# Designing an antibody Fv against a bacterial HicB-like antitoxin

The target is a bacterial HicB-like antitoxin domain-containing protein: MSYRIRLLETEEGWSVSCLDLPGCHSQGANRDEALANIREAIALWLEVEAEEGGVRSVETMELAI

The starting Fv, numbered sequentially along each chain, is: VH: QVQLVQSGAEVKKPGSSVKVSCKASGGSSRIGSISWVRQAPGQGLEWMGWILSAIDDTNYAQKFQGRVIITADESSNTAYMELNSLKSEDTAVYYCAKKEITGRSEIFGGLVITLSIWGQGTMVTVSS VL: DIVLTQTPLSLPVSLGDQASISCRSSQSVSEFSGSSSLHWYLQKPGQSPKLLIYKISDRFSGVPDRFSGSGSGTDFTLKISRVEAEDLGVYFCSQRSPSYEITFGAGTKLELK

Modelled complex:
Amino acid sequence: MSYRIRLLETEEGWSVSCLDLPGCHSQGANRDEALANIREAIALWLEVEAEEGGVRSVETMELAI
Amino acid sequence: QVQLVQSGAEVKKPGSSVKVSCKASGGSSRIGSISWVRQAPGQGLEWMGWILSAIDDTNYAQKFQGRVIITADESSNTAYMELNSLKSEDTAVYYCAKKEITGRSEIFGGLVITLSIWGQGTMVTVSS
Amino acid sequence: DIVLTQTPLSLPVSLGDQASISCRSSQSVSEFSGSSSLHWYLQKPGQSPKLLIYKISDRFSGVPDRFSGSGSGTDFTLKISRVEAEDLGVYFCSQRSPSYEITFGAGTKLELK
């Protein structure tokens, strides 16, 4: 099983989001730390979802503005 | 509330193996992701490794690589730590600790994961 | 590997005293560290460790407000404004590396004079 992630580098550190899991974010002071942290975050996000549920459907769309 | 209950104390001979169990109970009682930490008599805490059950991933401290096996059985809500080729310096209390989301960072909202629930400990004595 | 240096290793106090425990890390902690931030655990005599403070200064559920954490960079402090008997035990700082290893400081024993 693989998950898509988005890494953002800033002057102050790295932000990481799992695109496939709503609200699953992590961060790190450097790239290696951010990657380690998002892997752990994905696992724990999946544990909480298995215990509590909550997502009923997922829609992806383009919004004209 | 989730509680972690560990198996009882063990006395082992050098060269043998020990397998300590850690069972989740109470609340919505899933075993989830578990770290193992040991404490030799009068000493500090030493991390041994962890399992991330949801993604079937294990990581071991370099000191224990090749000697430790950490597993989890979701159907019985139990994690296990097996330590092989025991030596007298492996005499310690062995703790399991559950990884949990304890908060989020303010900057990016990143999940903060800590060891918030600990088992009662299992004394393993290695002597001839 | 991360090295956490705690001082003092033993801190004798009287009940009601203010106590201050230091932890110095070989790896800097920032607002971006998240789970790799600095955490504090308390191990009371005969008990397992318990999470006390996470992410430098956030008190875990049920932790009294007489406990406070502070620090930045490599220098961190845990303070107890008025020591109670239930606060006696060993305090450990902890930090996780990018290689997933968790390091604990050697511990500071808070004990009666």

All structures and binding outcomes here are computed predictions, not measurements.

## 1. H:S28R/H:I113F

The prefixes H: and L: mark the antibody's heavy and light chains, and residues without a prefix belong to the target. H:Ser28, in CDR-H1, grazes Glu51, while H:Ile113, in CDR-H3, rests against Glu40, Ala41 and Leu44 on a target helix. Is the H:S28R/H:I113F variant predicted to bind less well than the starting design?

Yes, far less well, and we keep the starting design. The variant has no reliable placement on the target. A phenylalanine ring may be too bulky for the isoleucine's space, but we cannot separate its effect from the arginine's.

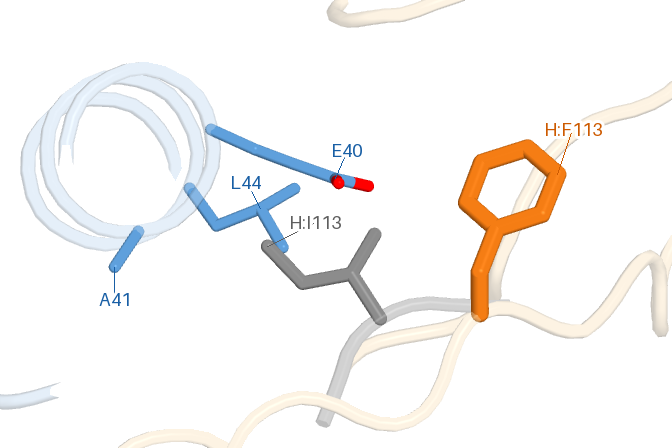
H:I113F beside Glu40, Ala41 and Leu44, with the old side chain gray, the new one orange and the target's residues blue. These views use one predicted model apiece and draw its polar contacts as dashes; the text follows the consensus of the predictions, so the two can differ.

## 2. H:D57S

H:Asp57, in CDR-H2, forms a salt bridge with Arg39. Is the H:D57S variant expected to be worse at binding than the starting design?

No, they are comparable, and the aspartate stays. Serine hydrogen-bonds to Arg39, while H:Arg30 loses its packing against Ala50. A neutral hydrogen-bond partner apparently serves this arginine about as well as a negative charge.

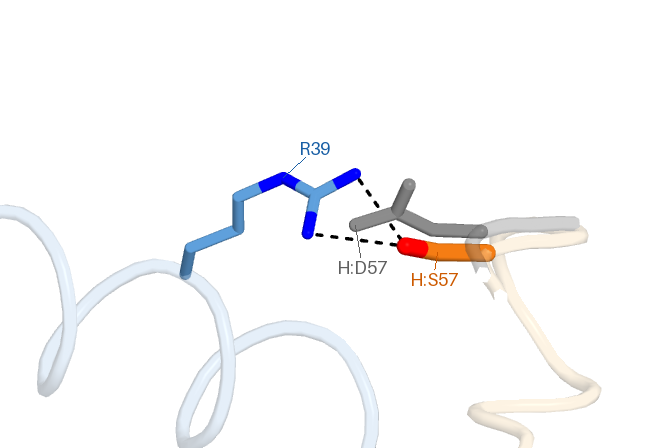
H:D57S beside Arg39.

## 3. H:G110L

H:Gly110, in CDR-H3, hydrogen-bonds through its backbone to Gln27 on a target strand. Is it true that H:G110L would leave predicted binding unaffected?

No, it would drop, so we set the replacement aside. The complex cannot be modelled with confidence. Where a backbone runs this close to the target, there may be no room for something as large as leucine.

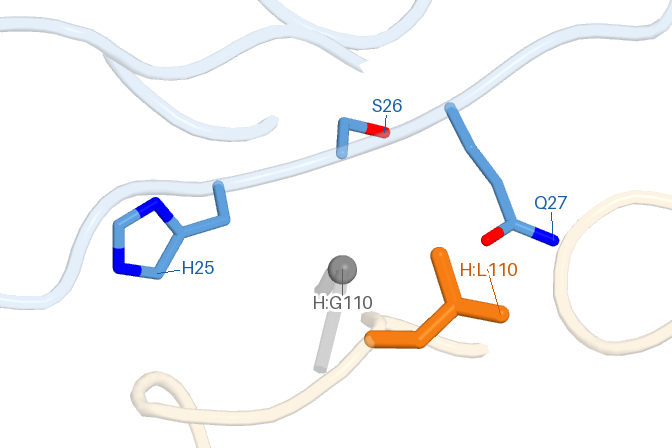
H:G110L beside His25, Ser26 and Gln27.

## 4. H:G110N

Now take the same glycine, with its backbone bond to Gln27, and give it a polar amide. Could H:G110N weaken the modelled interaction?

Yes, it likely does, and the starting design stands. Asparagine only brushes Gln27. H:Ile107 and L:Phe32 pick up some packing, but the H:Lys99 salt bridge to Glu40 disappears, as do the backbone hydrogen bonds from L:Phe32 to Gly28 and from L:Ser33 to Asn37. Making room for asparagine seems to disturb both chains.

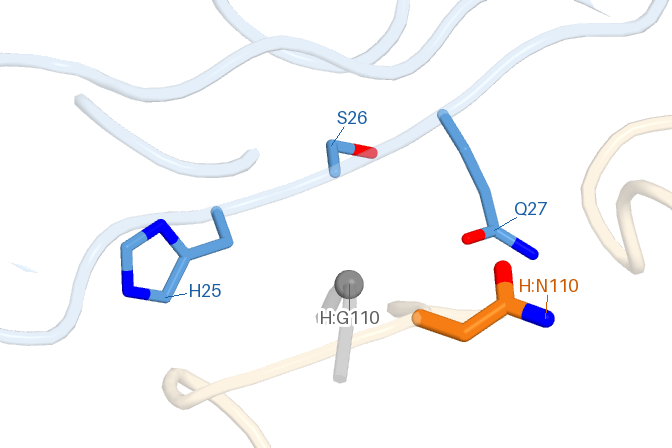
H:G110N beside His25, Ser26 and Gln27.

## 5. H:L111P

Next door, H:Leu111 packs against Ala41 and pairs its backbone with that of His25. Does the H:L111P variant bind less well in the prediction than the starting design?

Yes, less well, so leucine stays. Proline packs against Ala41 and Leu44, but the His25 hydrogen bond is gone. H:Arg104 and H:Ile107 gain contacts, while H:Lys99, L:Phe32 and L:Ser33 lose the same bonds as in the previous design. Proline has no backbone NH and restricts the loop's shape, which probably makes it a poor partner for a strand.

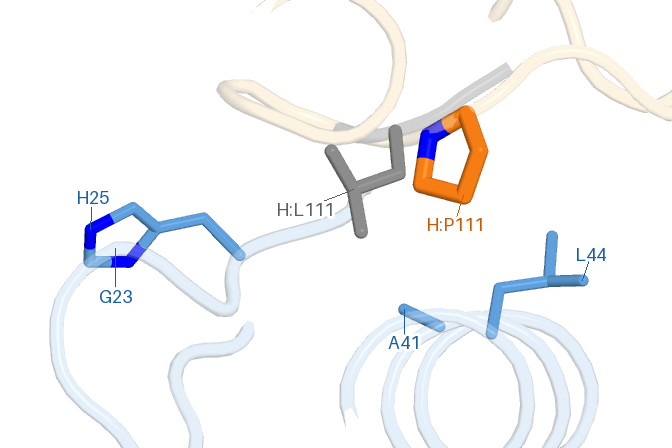
H:L111P beside Gly23, His25, Ala41 and Leu44.

## 6. H:G109D

H:Gly109, also in CDR-H3, lies in glancing contact with His25 and Gln27. Is the H:G109D variant predicted to be worse at binding than the starting design?

Yes, far worse, and we discard it. No trustworthy binding arrangement emerges, and the glycine's faint contacts do not explain so large an effect. The loop may need a backbone shape that glycine adopts more easily than aspartate.

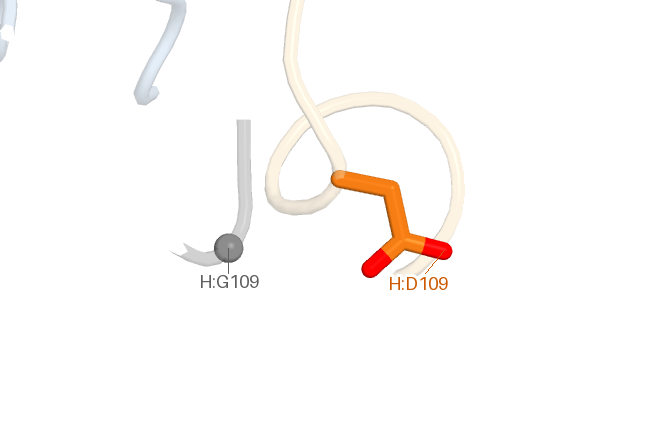
H:G109D, with the variant laid onto the earlier design's pose and no target residue close enough to be drawn.

## 7. L:S35N/L:Y100R

L:Ser35, in CDR-L1, just reaches Asn37 and Glu40, and L:Tyr100, in CDR-L3, lies against Ala36 and Arg39. Is it true that L:S35N/L:Y100R would leave computed binding unaffected?

No, it would rise, and this becomes the best design so far. L:Asn35 packs against Asn37 and hydrogen-bonds to it, while L:Ser33 and L:Ser36 give up their bonds to that residue. L:Arg100 keeps the Ala36 contact but not the one with Arg39. Elsewhere, H:Leu111 gains Trp45 and H:Ala54 loses Leu46. The longer amide may suit Asn37 better than serine does, though neither replacement can be credited alone.

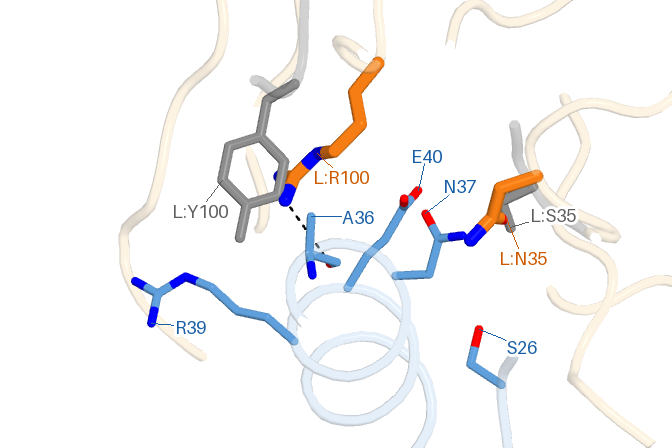
L:S35N/L:Y100R beside Ser26, Ala36, Asn37, Arg39 and Glu40.

## 8. L:G34V

L:Gly34, in CDR-L1, makes only marginal contact with Gln27. Could L:G34V weaken the predicted interaction?

That is unlikely, since it should stay similar, and we continue with design 7. Valine packs against Gln27, and the H:Phe108 backbone gains a hydrogen bond to the same residue, but L:Arg100 leaves Ala36. In this setting, the gains and the loss may roughly cancel.

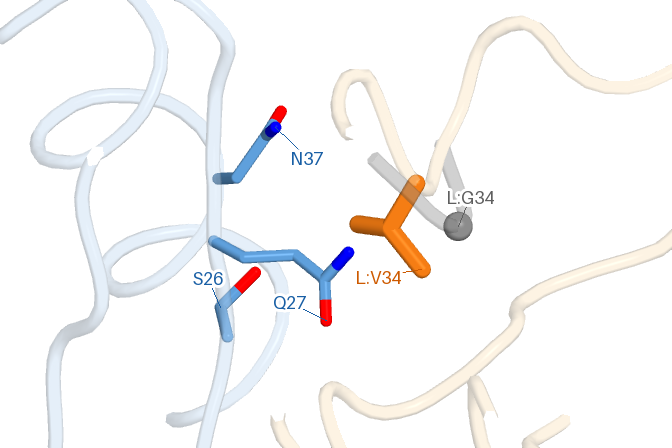
L:G34V beside Ser26, Gln27 and Asn37.

## 9. H:G110D

In design 7, H:Gly110 still makes its backbone hydrogen bond to Gln27. Is the H:G110D variant expected to bind less well than this best design so far?

Yes, far less well, and we reject it. Aspartate packs against Ser26 and Gln27, and H:Asp57 and L:Asn35 add contacts. However, H:Ser105 loses its hydrogen bond to Gln27, and H:Phe108 comes away from Trp14 and Gln27. Crowding is again a plausible cause, perhaps made worse by confining a charge with no positive partner.

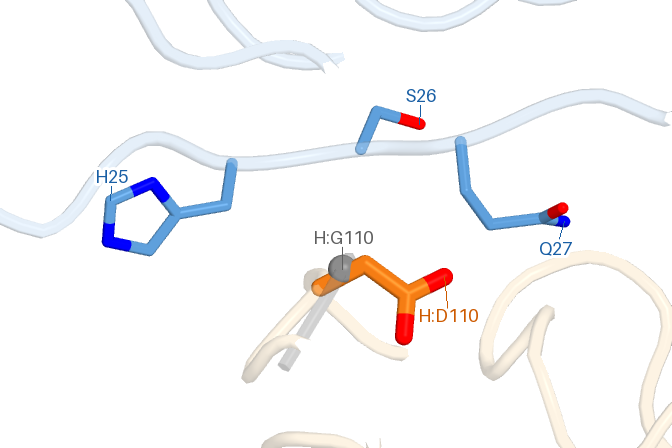
H:G110D beside His25, Ser26 and Gln27.

## 10. H:K99R

H:Lys99, at the base of CDR-H3, forms a salt bridge with Glu40. Is the H:K99R variant worse at binding in the model than the best design so far?

Yes, far worse, so lysine stays. Although arginine keeps the charge, it makes no lasting contact with the target, and the binder shifts. New packing against Val48 and Gly23 comes with the loss of hydrogen bonds from H:Arg104 to Gly23 and from H:Ser105 to Gln27. The broad guanidinium group probably cannot fit where lysine's compact amine meets Glu40.

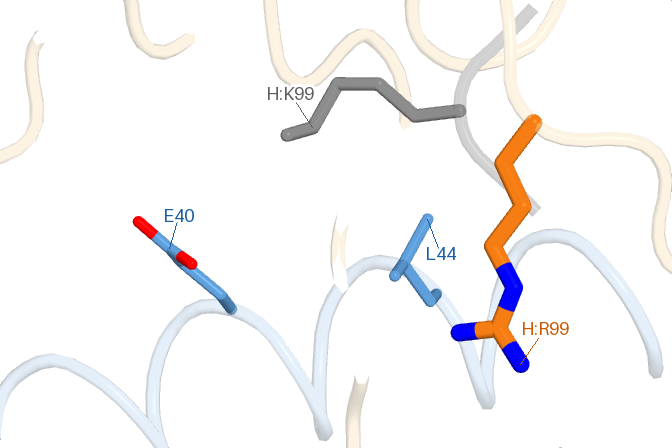
H:K99R beside Glu40 and Leu44.

## 11. H:I101T

H:Ile101, in CDR-H3, makes a hydrophobic contact with Leu44. Is it true that H:I101T would leave predicted binding unaffected?

No, it would drop, and we keep isoleucine. The binder repositions, with threonine against Glu47 and Val48 and hydrogen-bonded to Glu51. H:Lys98 finds a salt bridge to Glu47, but H:Lys99 loses Glu40, and H:Arg104 and H:Ser105 lose their hydrogen bonds. A smaller, polar side chain likely covers Leu44 too poorly to hold the loop in place.

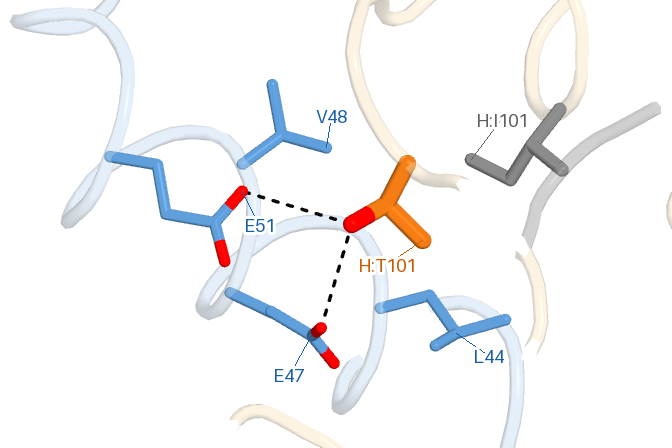
H:I101T beside Leu44, Glu47, Val48 and Glu51, with the old binder laid onto the new pose.

## 12. H:I113E

In the best design so far, H:Ile113 lies against Glu40 and Leu44. Could H:I113E weaken the computed interaction?

Yes, it likely does, and design 7 stands. Glutamate still packs against Leu44, but it brings a negative charge close to Glu40, and L:Phe32 trades a backbone hydrogen bond with Gln27 for one with Ala29. Repulsion is the likely cost, along with the loss of a hydrophobic side chain.

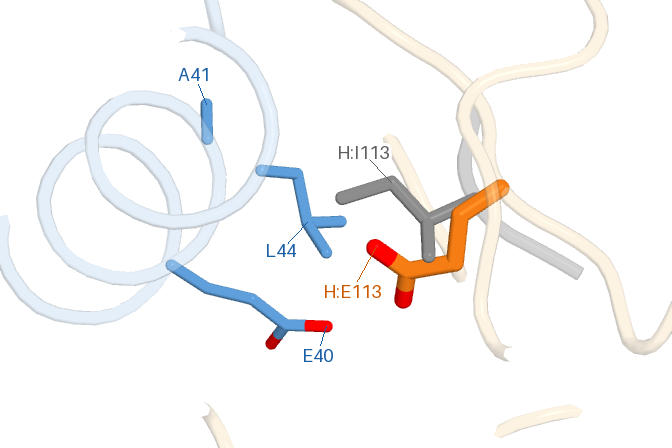
H:I113E beside Glu40, Ala41 and Leu44.

## 13. H:G110A

Return to H:Gly110, whose backbone bonds to Gln27, and add a methyl group. Is the H:G110A variant predicted to bind less well than the best design so far?

No, it is predicted to bind better, and we carry it forward. Alanine packs against Ser26 and Gln27 in place of the glycine's hydrogen bond, although L:Phe32 loses its bond to Gln27 and L:Ser33 its bond to Glu33. Why would alanine help where leucine, asparagine and aspartate do not? The gap probably holds a methyl group and little more, and alanine may also steady the loop.

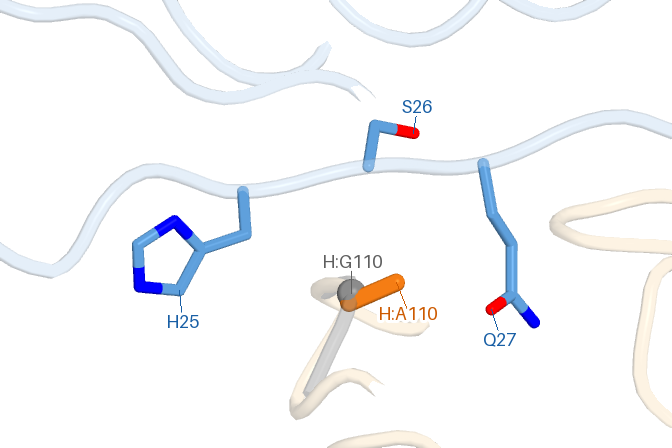
H:G110A beside His25, Ser26 and Gln27.

## 14. L:G34V

With H:Ala110 in place, L:Gly34 lightly touches Gln27 and Asn37. Is the L:G34V variant expected to be worse at binding than this best design so far?

No, it is better, and we keep it. Valine again packs against Gln27. This time L:Phe32 gains a backbone pairing with Gly28, L:Ser33 recovers its bond to Glu33, and H:Asp57 packs against Arg39. H:Lys99 loses its packing on Glu40 but keeps the salt bridge. The same replacement made little difference in design 8, so its value appears to depend on H:Ala110, which also touches Gln27.

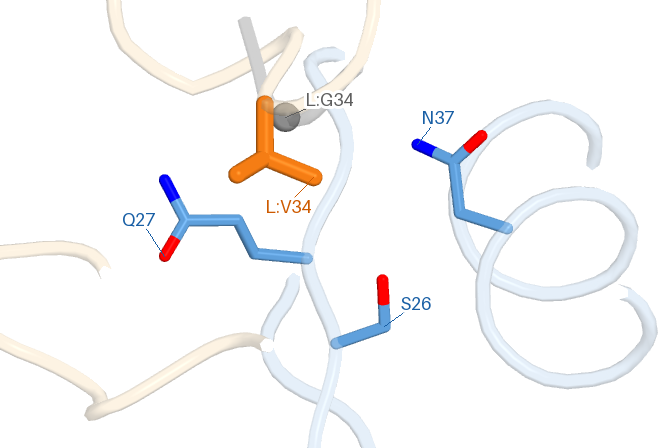
L:G34V beside Ser26, Gln27 and Asn37.

## 15. L:P98S

L:Pro98, in CDR-L3, has no persistent contact with the target in the best design so far. Is it true that L:P98S would leave modelled binding unaffected?

No, it would drop, so proline stays. Serine merely skims Glu33. L:Glu31 and L:Asn35 gain contacts, but packing is lost between H:Asp57 and Arg39, H:Ile101 and Trp45, and L:Phe32 and Gly13. Proline may contribute indirectly by stiffening its loop.

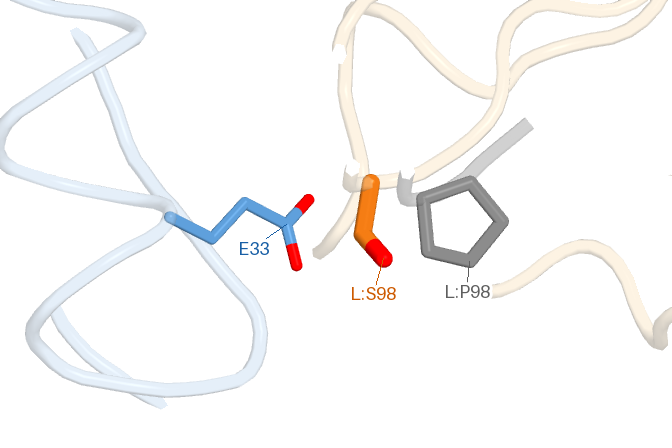
L:P98S beside Glu33.

## What this target wants from a binder

The best overall is design 14, which carries H:G110A/L:G34V/L:S35N/L:Y100R. Its interface is modelled with confidence, and it is predicted to bind far better than the starting design.

Its sequence is: VH: QVQLVQSGAEVKKPGSSVKVSCKASGGSSRIGSISWVRQAPGQGLEWMGWILSAIDDTNYAQKFQGRVIITADESSNTAYMELNSLKSEDTAVYYCAKKEITGRSEIFGALVITLSIWGQGTMVTVSS VL: DIVLTQTPLSLPVSLGDQASISCRSSQSVSEFSVNSSLHWYLQKPGQSPKLLIYKISDRFSGVPDRFSGSGSGTDFTLKISRVEAEDLGVYFCSQRSPSREITFGAGTKLELK

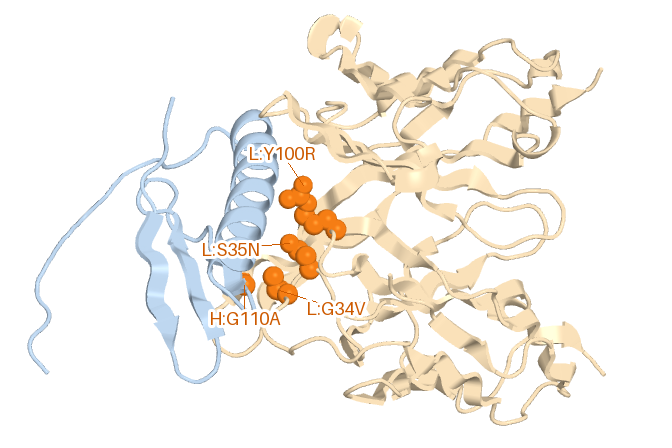
The whole final complex, with the target pale blue, the binder pale orange and the side chains that differ from the start as orange spheres.

Along the target's strand from His25 to Gly28, the predictions favor backbone pairing and compact side chains. H:Leu111 pairs with His25 and L:Phe32 with Gly28, while H:Ala110 and L:Val34 pack against Gln27, the valine helping once the alanine is present. Position H:109 does better with glycine than with aspartate.

On the helical face, they favor aliphatic side chains at H:101 and H:113 against Leu44, and lysine at H:99 for Glu40, which also pairs with L:Arg96. Arg39 accepts either aspartate or serine at H:57. L:Asn35, which bonds to Asn37, and L:Arg100 are supported only as a pair.

They disfavor larger side chains than alanine at H:110, proline at H:111, arginine at H:99, threonine at H:101, a negative charge beside Glu40, and the H:S28R/H:I113F combination. They also favor keeping L:Pro98, even though it makes no lasting contact with the target.